User: A phenylalanine on a helix of LYR motif-containing protein 5, from Sordariomycetidae, is surrounded by nonpolar side chains from a 94-residue minibinder. How does the rest of the interface fit around it?

The target is: MPPQPNPELRRQVIAIYKQLLYLGREYPQGYDYFRPRLHRAFMANANLTDESAIKQGIARAQFVQKEIEALYYLKRYRTLRKRYDAGA

The starting binder is: QAYNSGGIFGEFVANISNVLGVPERDFGSPRAVRAIRRDLEESPELRRLFRARARAALVFVRTFEGPEYAVFKRDALRFFRRLLRAIDEIDAAQ

Backbone model:
């Protein structure tokens, strides 16, 4: 008797999945390594109907997204620093 | 390895390992924070960003339950606590 997934929650799952796919374009092992693993992780949760479990999964994915974005900012900072150092 | 067994946290640790240039097994060790200390010393903006991320992580990761997250939780809490400590030390010295 679990309720059907909230349509807004489904939209949020799709949105975070797309954001993580976008970040995977710069993934260290390459996009072809990253994409099937991300797909598998999201498909493992595809039939969840418990809203609390779905919300927890979204929050964890959003946390990972934000942390990865910060790491990519550091990577770009280091690239710029190398260009300035080399210009000396 | 336990945080590479699947799910997004294993991918997060792999990303940290690559960007920082440390083995994944060192995620919870002092070497992980040491690998970014120069960047933090050089950039107040990186310190502000990573402080915000570390604070958010310490609040959020502490709520994780279950054995599938235990290794990630332990090592993430260690990493982010050390990261905040390092940032505090640098700010106090500057």
């Amino acid at each position: 008797m679990p309720p059907q997934p909230n349509p807004e929650l489904r939209r949020q799952v799709i949105a975070i999945y797309k954001q993580l796919l976008y970040l995977g374009r710069e993934y260290p092992q390459g996009y072809d390594y990253f994409r099937p693993r991300l797909h598998r992780a999201f498909m493992a949760n595809a039939n969840l109907t418990d809203e609390s479990a779905i919300k927890q999964g979204i929050a964890r994915a959003q946390f990972v997204q934000k942390e990865i974005e910060a790491l990519y900012y550091l990577k770009r900072y280091r690239t710029l620093r190398k260009r300035y150092d080399a210009g000396a | 390895q336990a945080y590479n067994s699947g799910g997004i946290f294993g991918e997060f640790v792999a990303n940290i390992s690559n960007v920082l240039g440390v083995p994944e097994r060192d995620f919870g060790s002092p070497r992980a924070v040491r690998a970014i200390r120069r960047d933090l010393e050089e950039s107040p903006e990186l310190r502000r960003l990573f402080r915000a991320r570390a604070r958010a992580a310490l609040v959020f990761v502490r709520t994780f339950e279950g054995p599938e997250y235990a290794v990630f939780k332990r090592d993430a809490l260690r990493f982010f606590r050390r990261l905040l400590r390092a940032i505090d030390e640098i700010d106090a010295a500057q």

Model: That residue is target F63, met by binder F9, A57, F60 and V61. The binder's first and third helices cover a largely nonpolar surface that continues through target V64, L71 and L74, while its second helix reaches target R78 and R81. All structures and outcomes here are computed, and none has been checked by experiment.

User: What does E11L do in the binder's first helix?

Model: Predicted affinity increases greatly. The glutamate lies against target Y27 and R37 and hydrogen bonds to Y27. Leucine gives up the side-chain hydrogen bond, keeps the backbone one, and nestles among target F34, R37 and L38. This mostly nonpolar pocket probably suits a hydrocarbon better than a charge. Binder I8 loses target A61, and binder R38 loses its salt bridge to target D85, but this candidate becomes the running best.

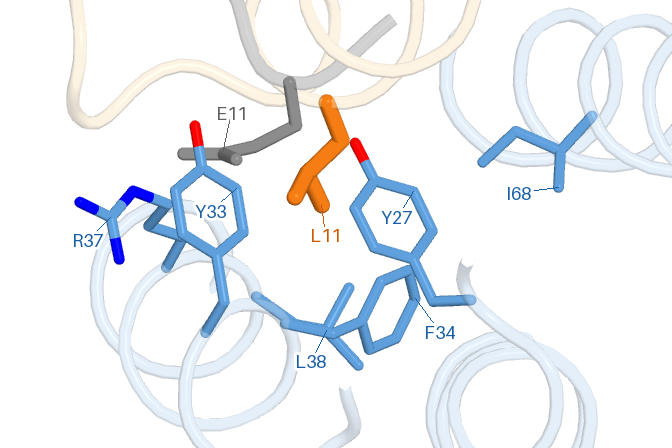
E11L is shown near target Y27, F34, R37 and L38, with the old side chain gray, the new one orange and target residues blue. In every panel, a dashed line is a polar contact in that particular model; a bond that most other predictions lack is treated as absent in the text.

User: What about F12Y together with R38M?

Model: Predicted affinity stays about the same. Tyrosine meets target V64, E67 and L71 just as phenylalanine does. In the second helix, methionine removes a positive charge near target R81 but finds no lasting contact, and binder D39 loses its salt bridge to R81. These effects may offset each other. Neither mutation is kept.

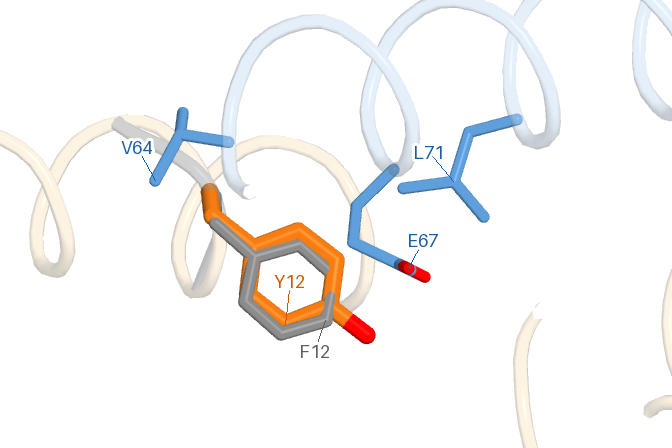
F12Y is shown with target V64, E67 and L71.

User: How does N15R fare?

Model: It decreases predicted affinity. This first-helix asparagine makes a backbone hydrogen bond to target Y27 and touches Y27, P28 and L71. Arginine instead bonds to the backbone of target E26, loses P28 and comes close to target K75. Repulsion from that lysine and a poorer fit against the loop are plausible causes, and the binder keeps N15.

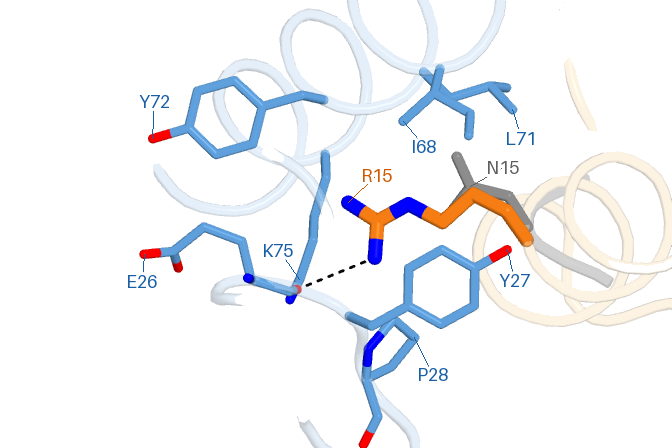
N15R is shown among target E26, Y27, P28, L71 and K75.

User: And N18E, a turn farther along that helix?

Model: There is no real change in predicted affinity. Both side chains rest against target P28 and Q29, and the added charge gains no partner on this loop. The running best stands.

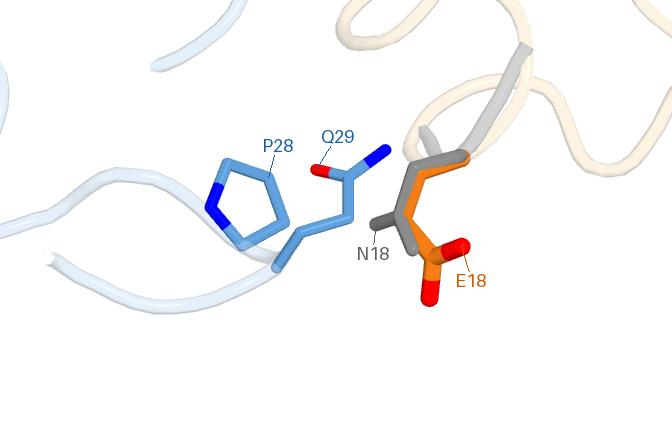
N18E is shown beside target P28 and Q29.

User: What happens with L11F?

Model: Predicted affinity decreases. Phenylalanine keeps target F34 and reaches I68, but loses R37, L38 and the backbone hydrogen bond to Y27. Binder N15 also slips off target L71. Since leucine outperforms both glutamate and phenylalanine, the pocket seems to select for size and shape as well as nonpolar character. L11 stays.

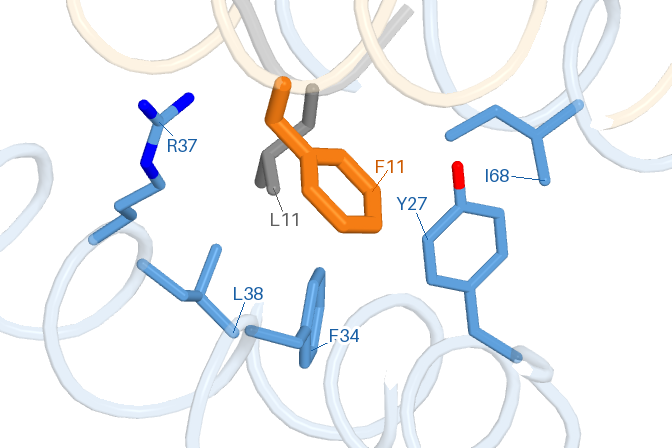
L11F is shown with target Y27, F34, R37, L38 and I68.

User: Suppose a candidate combines L20M in the first helix with R53D in the third.

Model: Predicted affinity is essentially unchanged. Binder position 20 is marginal, grazing target L74 and R78 as leucine and L71 as methionine. Binder R53 lies along target K66, E67 and A70 and forms a salt bridge with E67, whereas aspartate drops those contacts and puts like charges together. Binder V19 gains target L71, while binder I36, L49 and A57 lose some packing. The contacts don't explain why this costs so little. Neither mutation carries forward.

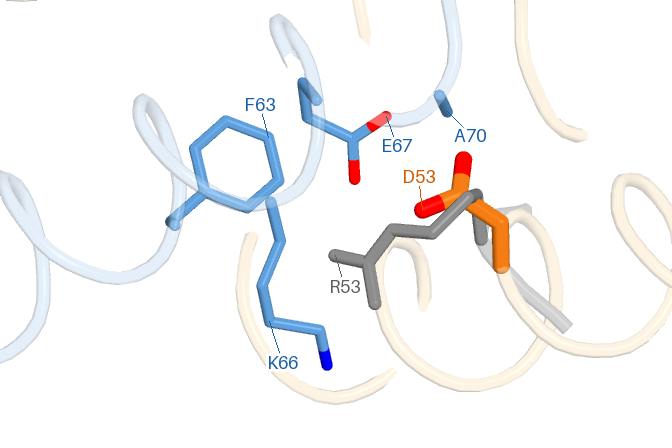
R53D is shown near target F63, K66, E67 and A70.

User: What does L46Q do in the third helix?

Model: It leaves predicted affinity about level. Leucine sits against target Y73, L74 and Y77, and glutamine retains L74 and Y77. Elsewhere, binder V19 picks up target L71 and binder R38 pairs with target D85 again. The position appears to tolerate a polar side chain, but the running best keeps leucine.

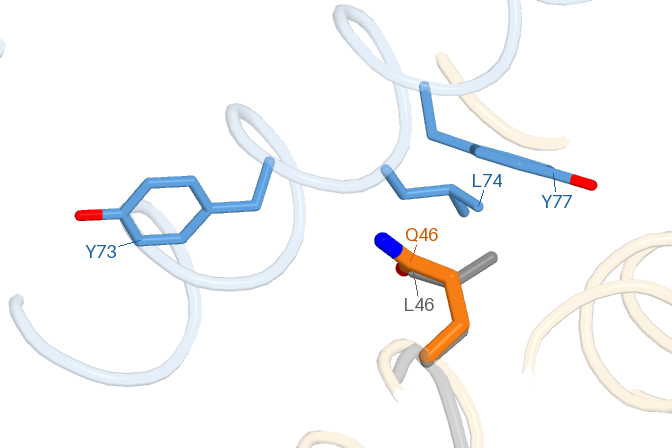
L46Q is shown against target Y73, L74 and Y77.

User: And the neighboring mutation, E45P?

Model: Predicted affinity hardly moves. Either residue only brushes target Y73. Proline often disrupts helices, but this position is at the start of the third helix, where it is usually easier to accommodate. Binder R38 regains target D85, and binder E42 loses its packing against target R81. The mutation is not adopted.

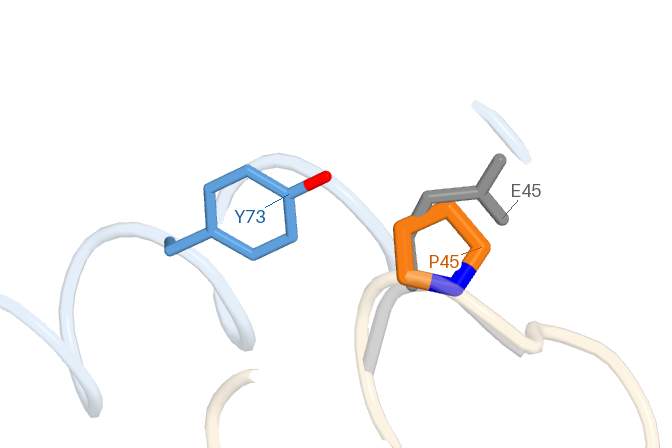
E45P is shown next to target Y73.

User: How do F9E and R53Y work together?

Model: The pair gives about the same predicted affinity. Binder F9 covers target R60, F63 and V64, while glutamate there makes no stable contact. Tyrosine at binder position 53 gives up the salt bridge but lies against target F63, E67 and A70. First-helix contacts also rearrange: binder F12 moves from target V64 to F63, and binder L11 loses its hydrogen bond to target Y27 as binder N15 gains one. The new packing on F63 may compensate for the lost ring, though neither mutation is seen alone. Both are left behind.

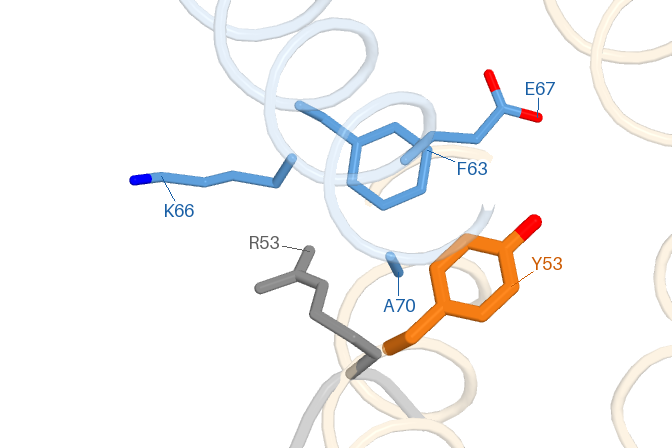
R53Y is shown with target F63, K66, E67 and A70.

User: What if F9L accompanies N18E?

Model: Predicted affinity holds roughly steady. The smaller leucine only skims target V64, losing the ring's contacts with R60 and F63. Binder E18 stays against target P28 and Q29, as it does when introduced alone. Binder V19 gains target L71, and binder R38 bridges to target D85. The ring at position 9 may matter less than its contacts suggest. The running best is unchanged.

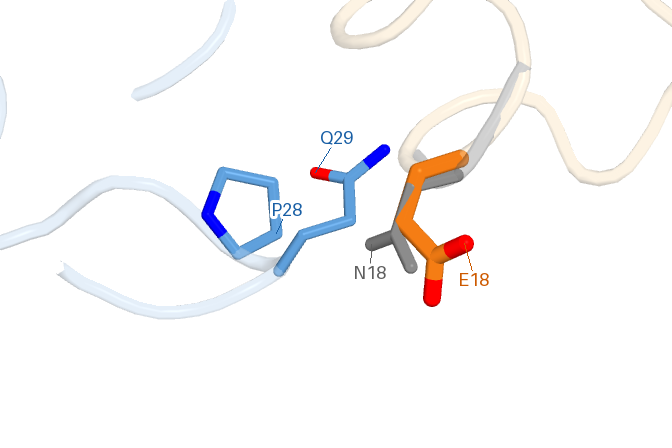
N18E is shown alongside target P28 and Q29.

User: How about N18S?

Model: It makes little difference to predicted affinity. The shorter serine touches target P28 but no longer Q29. Farther away, binder R38 pairs with target D85 and binder E42 stops packing against target R81. Asparagine, glutamate and serine all fare alike here, which suggests a permissive position. N18 remains.

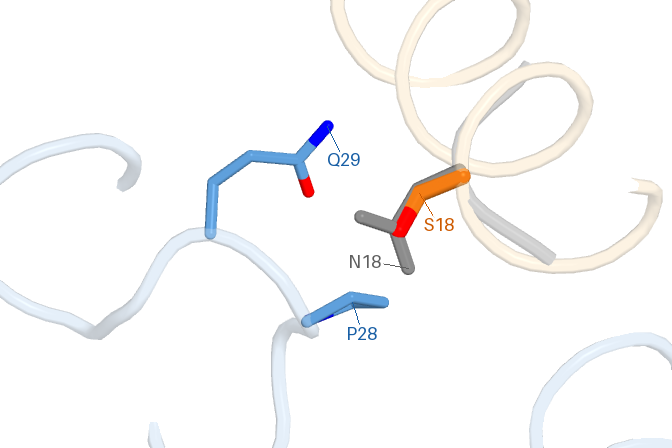
N18S is shown by target P28 and Q29.

User: What comes of I16L with F64L?

Model: Predicted affinity increases. Binder position 16, in the first helix, touches target L71 before and after. Position 64, in the loop following the third helix, likewise stays against target R60. The only other difference is that binder E42 loses packing against target R81, so the contacts don't explain the gain. Leucine favors a helix more than isoleucine does, which could help, but neither mutation can be credited separately. Both join E11L in the running best.

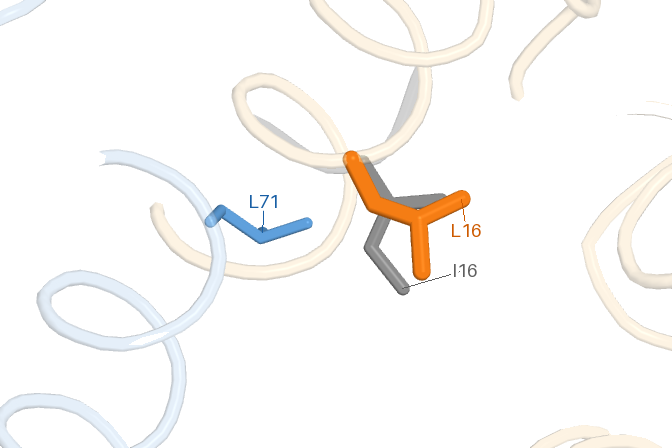
I16L is shown against target L71.

User: On that background, what do Q1D and R38E do?

Model: Predicted affinity remains much the same. The binder's first residue makes no persistent target contact in either form. Binder R38 has a salt bridge to target D85 but also lies against the like-charged R81, and glutamate engages neither. Losing an attraction and a repulsion together may balance out. The candidate is set aside.

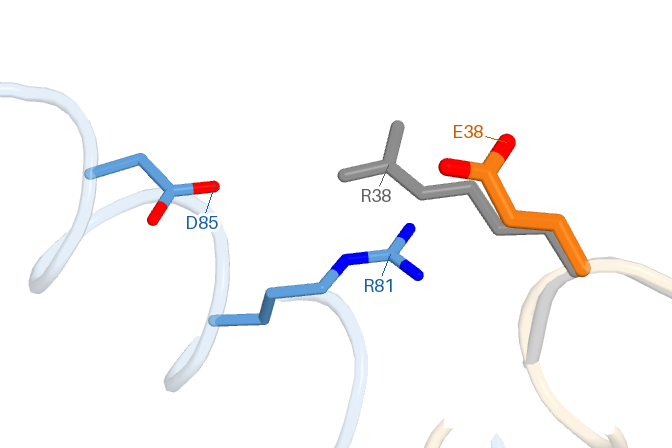
R38E is shown near target R81 and D85.

User: And I8F in the first helix with F72W in the fourth?

Model: Together they decrease predicted affinity. Binder I8 touches target A41, R60 and V64, and phenylalanine adds L38, F42 and A61. Tryptophan at binder position 72 keeps the contact with target F63. However, binder F12 loses target V64, and binder V61 loses target F63. The extra bulk may push neighbors out of place, though either mutation could be responsible. Neither is retained.

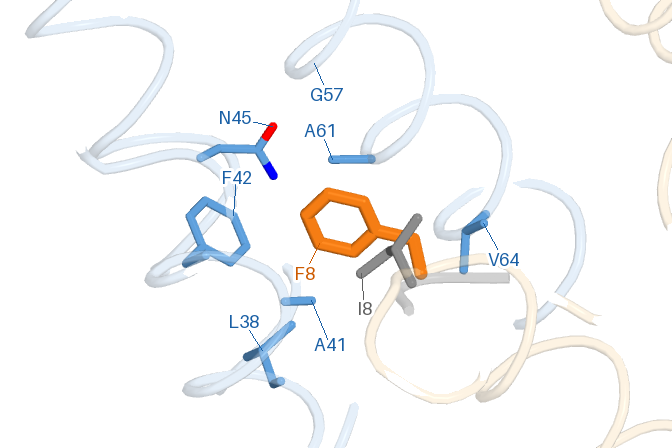
I8F is shown among target L38, A41, F42, A61 and V64.

User: What about L20E plus L46F?

Model: No appreciable shift in predicted affinity follows. Glutamate at binder position 20 just grazes target R78, where leucine grazes L74 too. Phenylalanine at 46 meets the same target Y73, L74 and Y77 as leucine. Binder F12, V19 and I36 lose contact with target V64, K75 and L74, respectively, at no evident cost. The running best stays as it is.

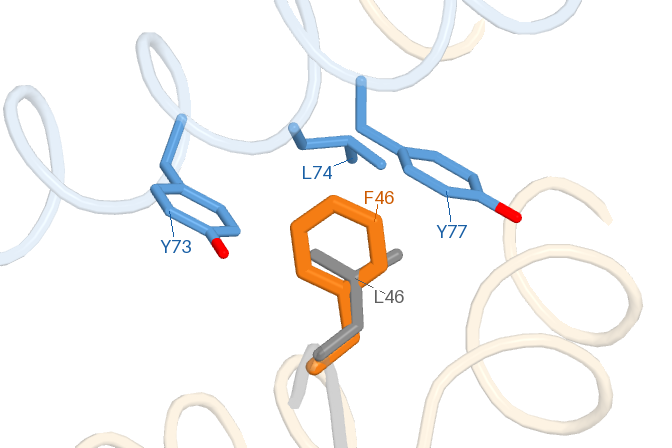
L46F is shown with target Y73, L74 and Y77.

User: How does L46W with R53E compare?

Model: Its predicted affinity is about equal to that of the running best. Tryptophan keeps target Y73, L74 and Y77, while glutamate replaces the salt bridge to target E67 with a like-charge pairing. Binder L49 and F50 lose target A70, and binder S43 loses target Y77. In exchange, binder F12, V19 and E42 gain packing on target F63, L71 and R81, respectively, which may compensate. Neither mutation is taken up.

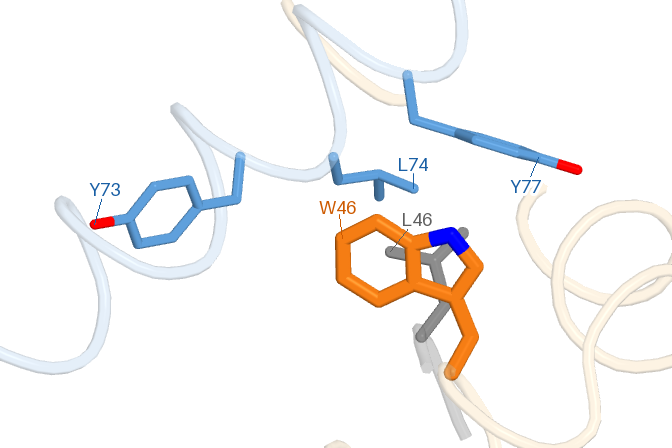
L46W is shown beside target Y73, L74 and Y77.

User: Which candidate is best overall?

Model: The one carrying E11L, I16L and F64L. Its predicted affinity is far above that of the start, and its interface is modelled with confidence.

Its sequence is: QAYNSGGIFGLFVANLSNVLGVPERDFGSPRAVRAIRRDLEESPELRRLFRARARAALVFVRTLEGPEYAVFKRDALRFFRRLLRAIDEIDAAQ

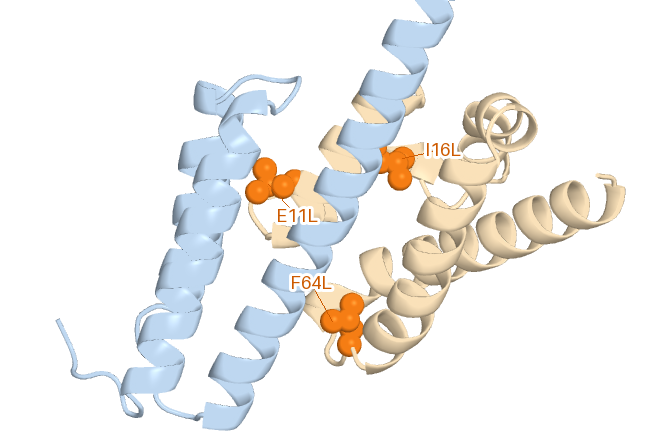
The whole complex is shown with the target pale blue, the binder pale orange and the side chains that differ from the start as orange spheres.

User: What does this target want from a binder?

Model: Most clearly, the predictions favor a medium-sized aliphatic side chain at binder position 11, where leucine fits against target F34, R37 and L38. They also favor asparagine over arginine at 15, beside the target's Y27 loop, and leucines at 16 and 64 taken as a pair.

Much of the remaining modelled interface is nonpolar. Binder I8 and F12 cover target V64, binder F60, V61, F72 and F80 surround target F63, and binder V19 and F50 meet target L74. At the charged end, the acidic binder D39 pairs with target R78 and R81, and binder E42 with R81. Most of these positions are never varied, so their importance is inferred from structure.

Binder positions 9, 18, 20, 38, 45, 46 and 53 accept the substitutions tried, often in pairs, with little predicted effect, even when a salt bridge disappears. What the predictions disfavor is glutamate or phenylalanine at 11, a long positive side chain at 15 near target K75, and added bulk at 8 and 72 together.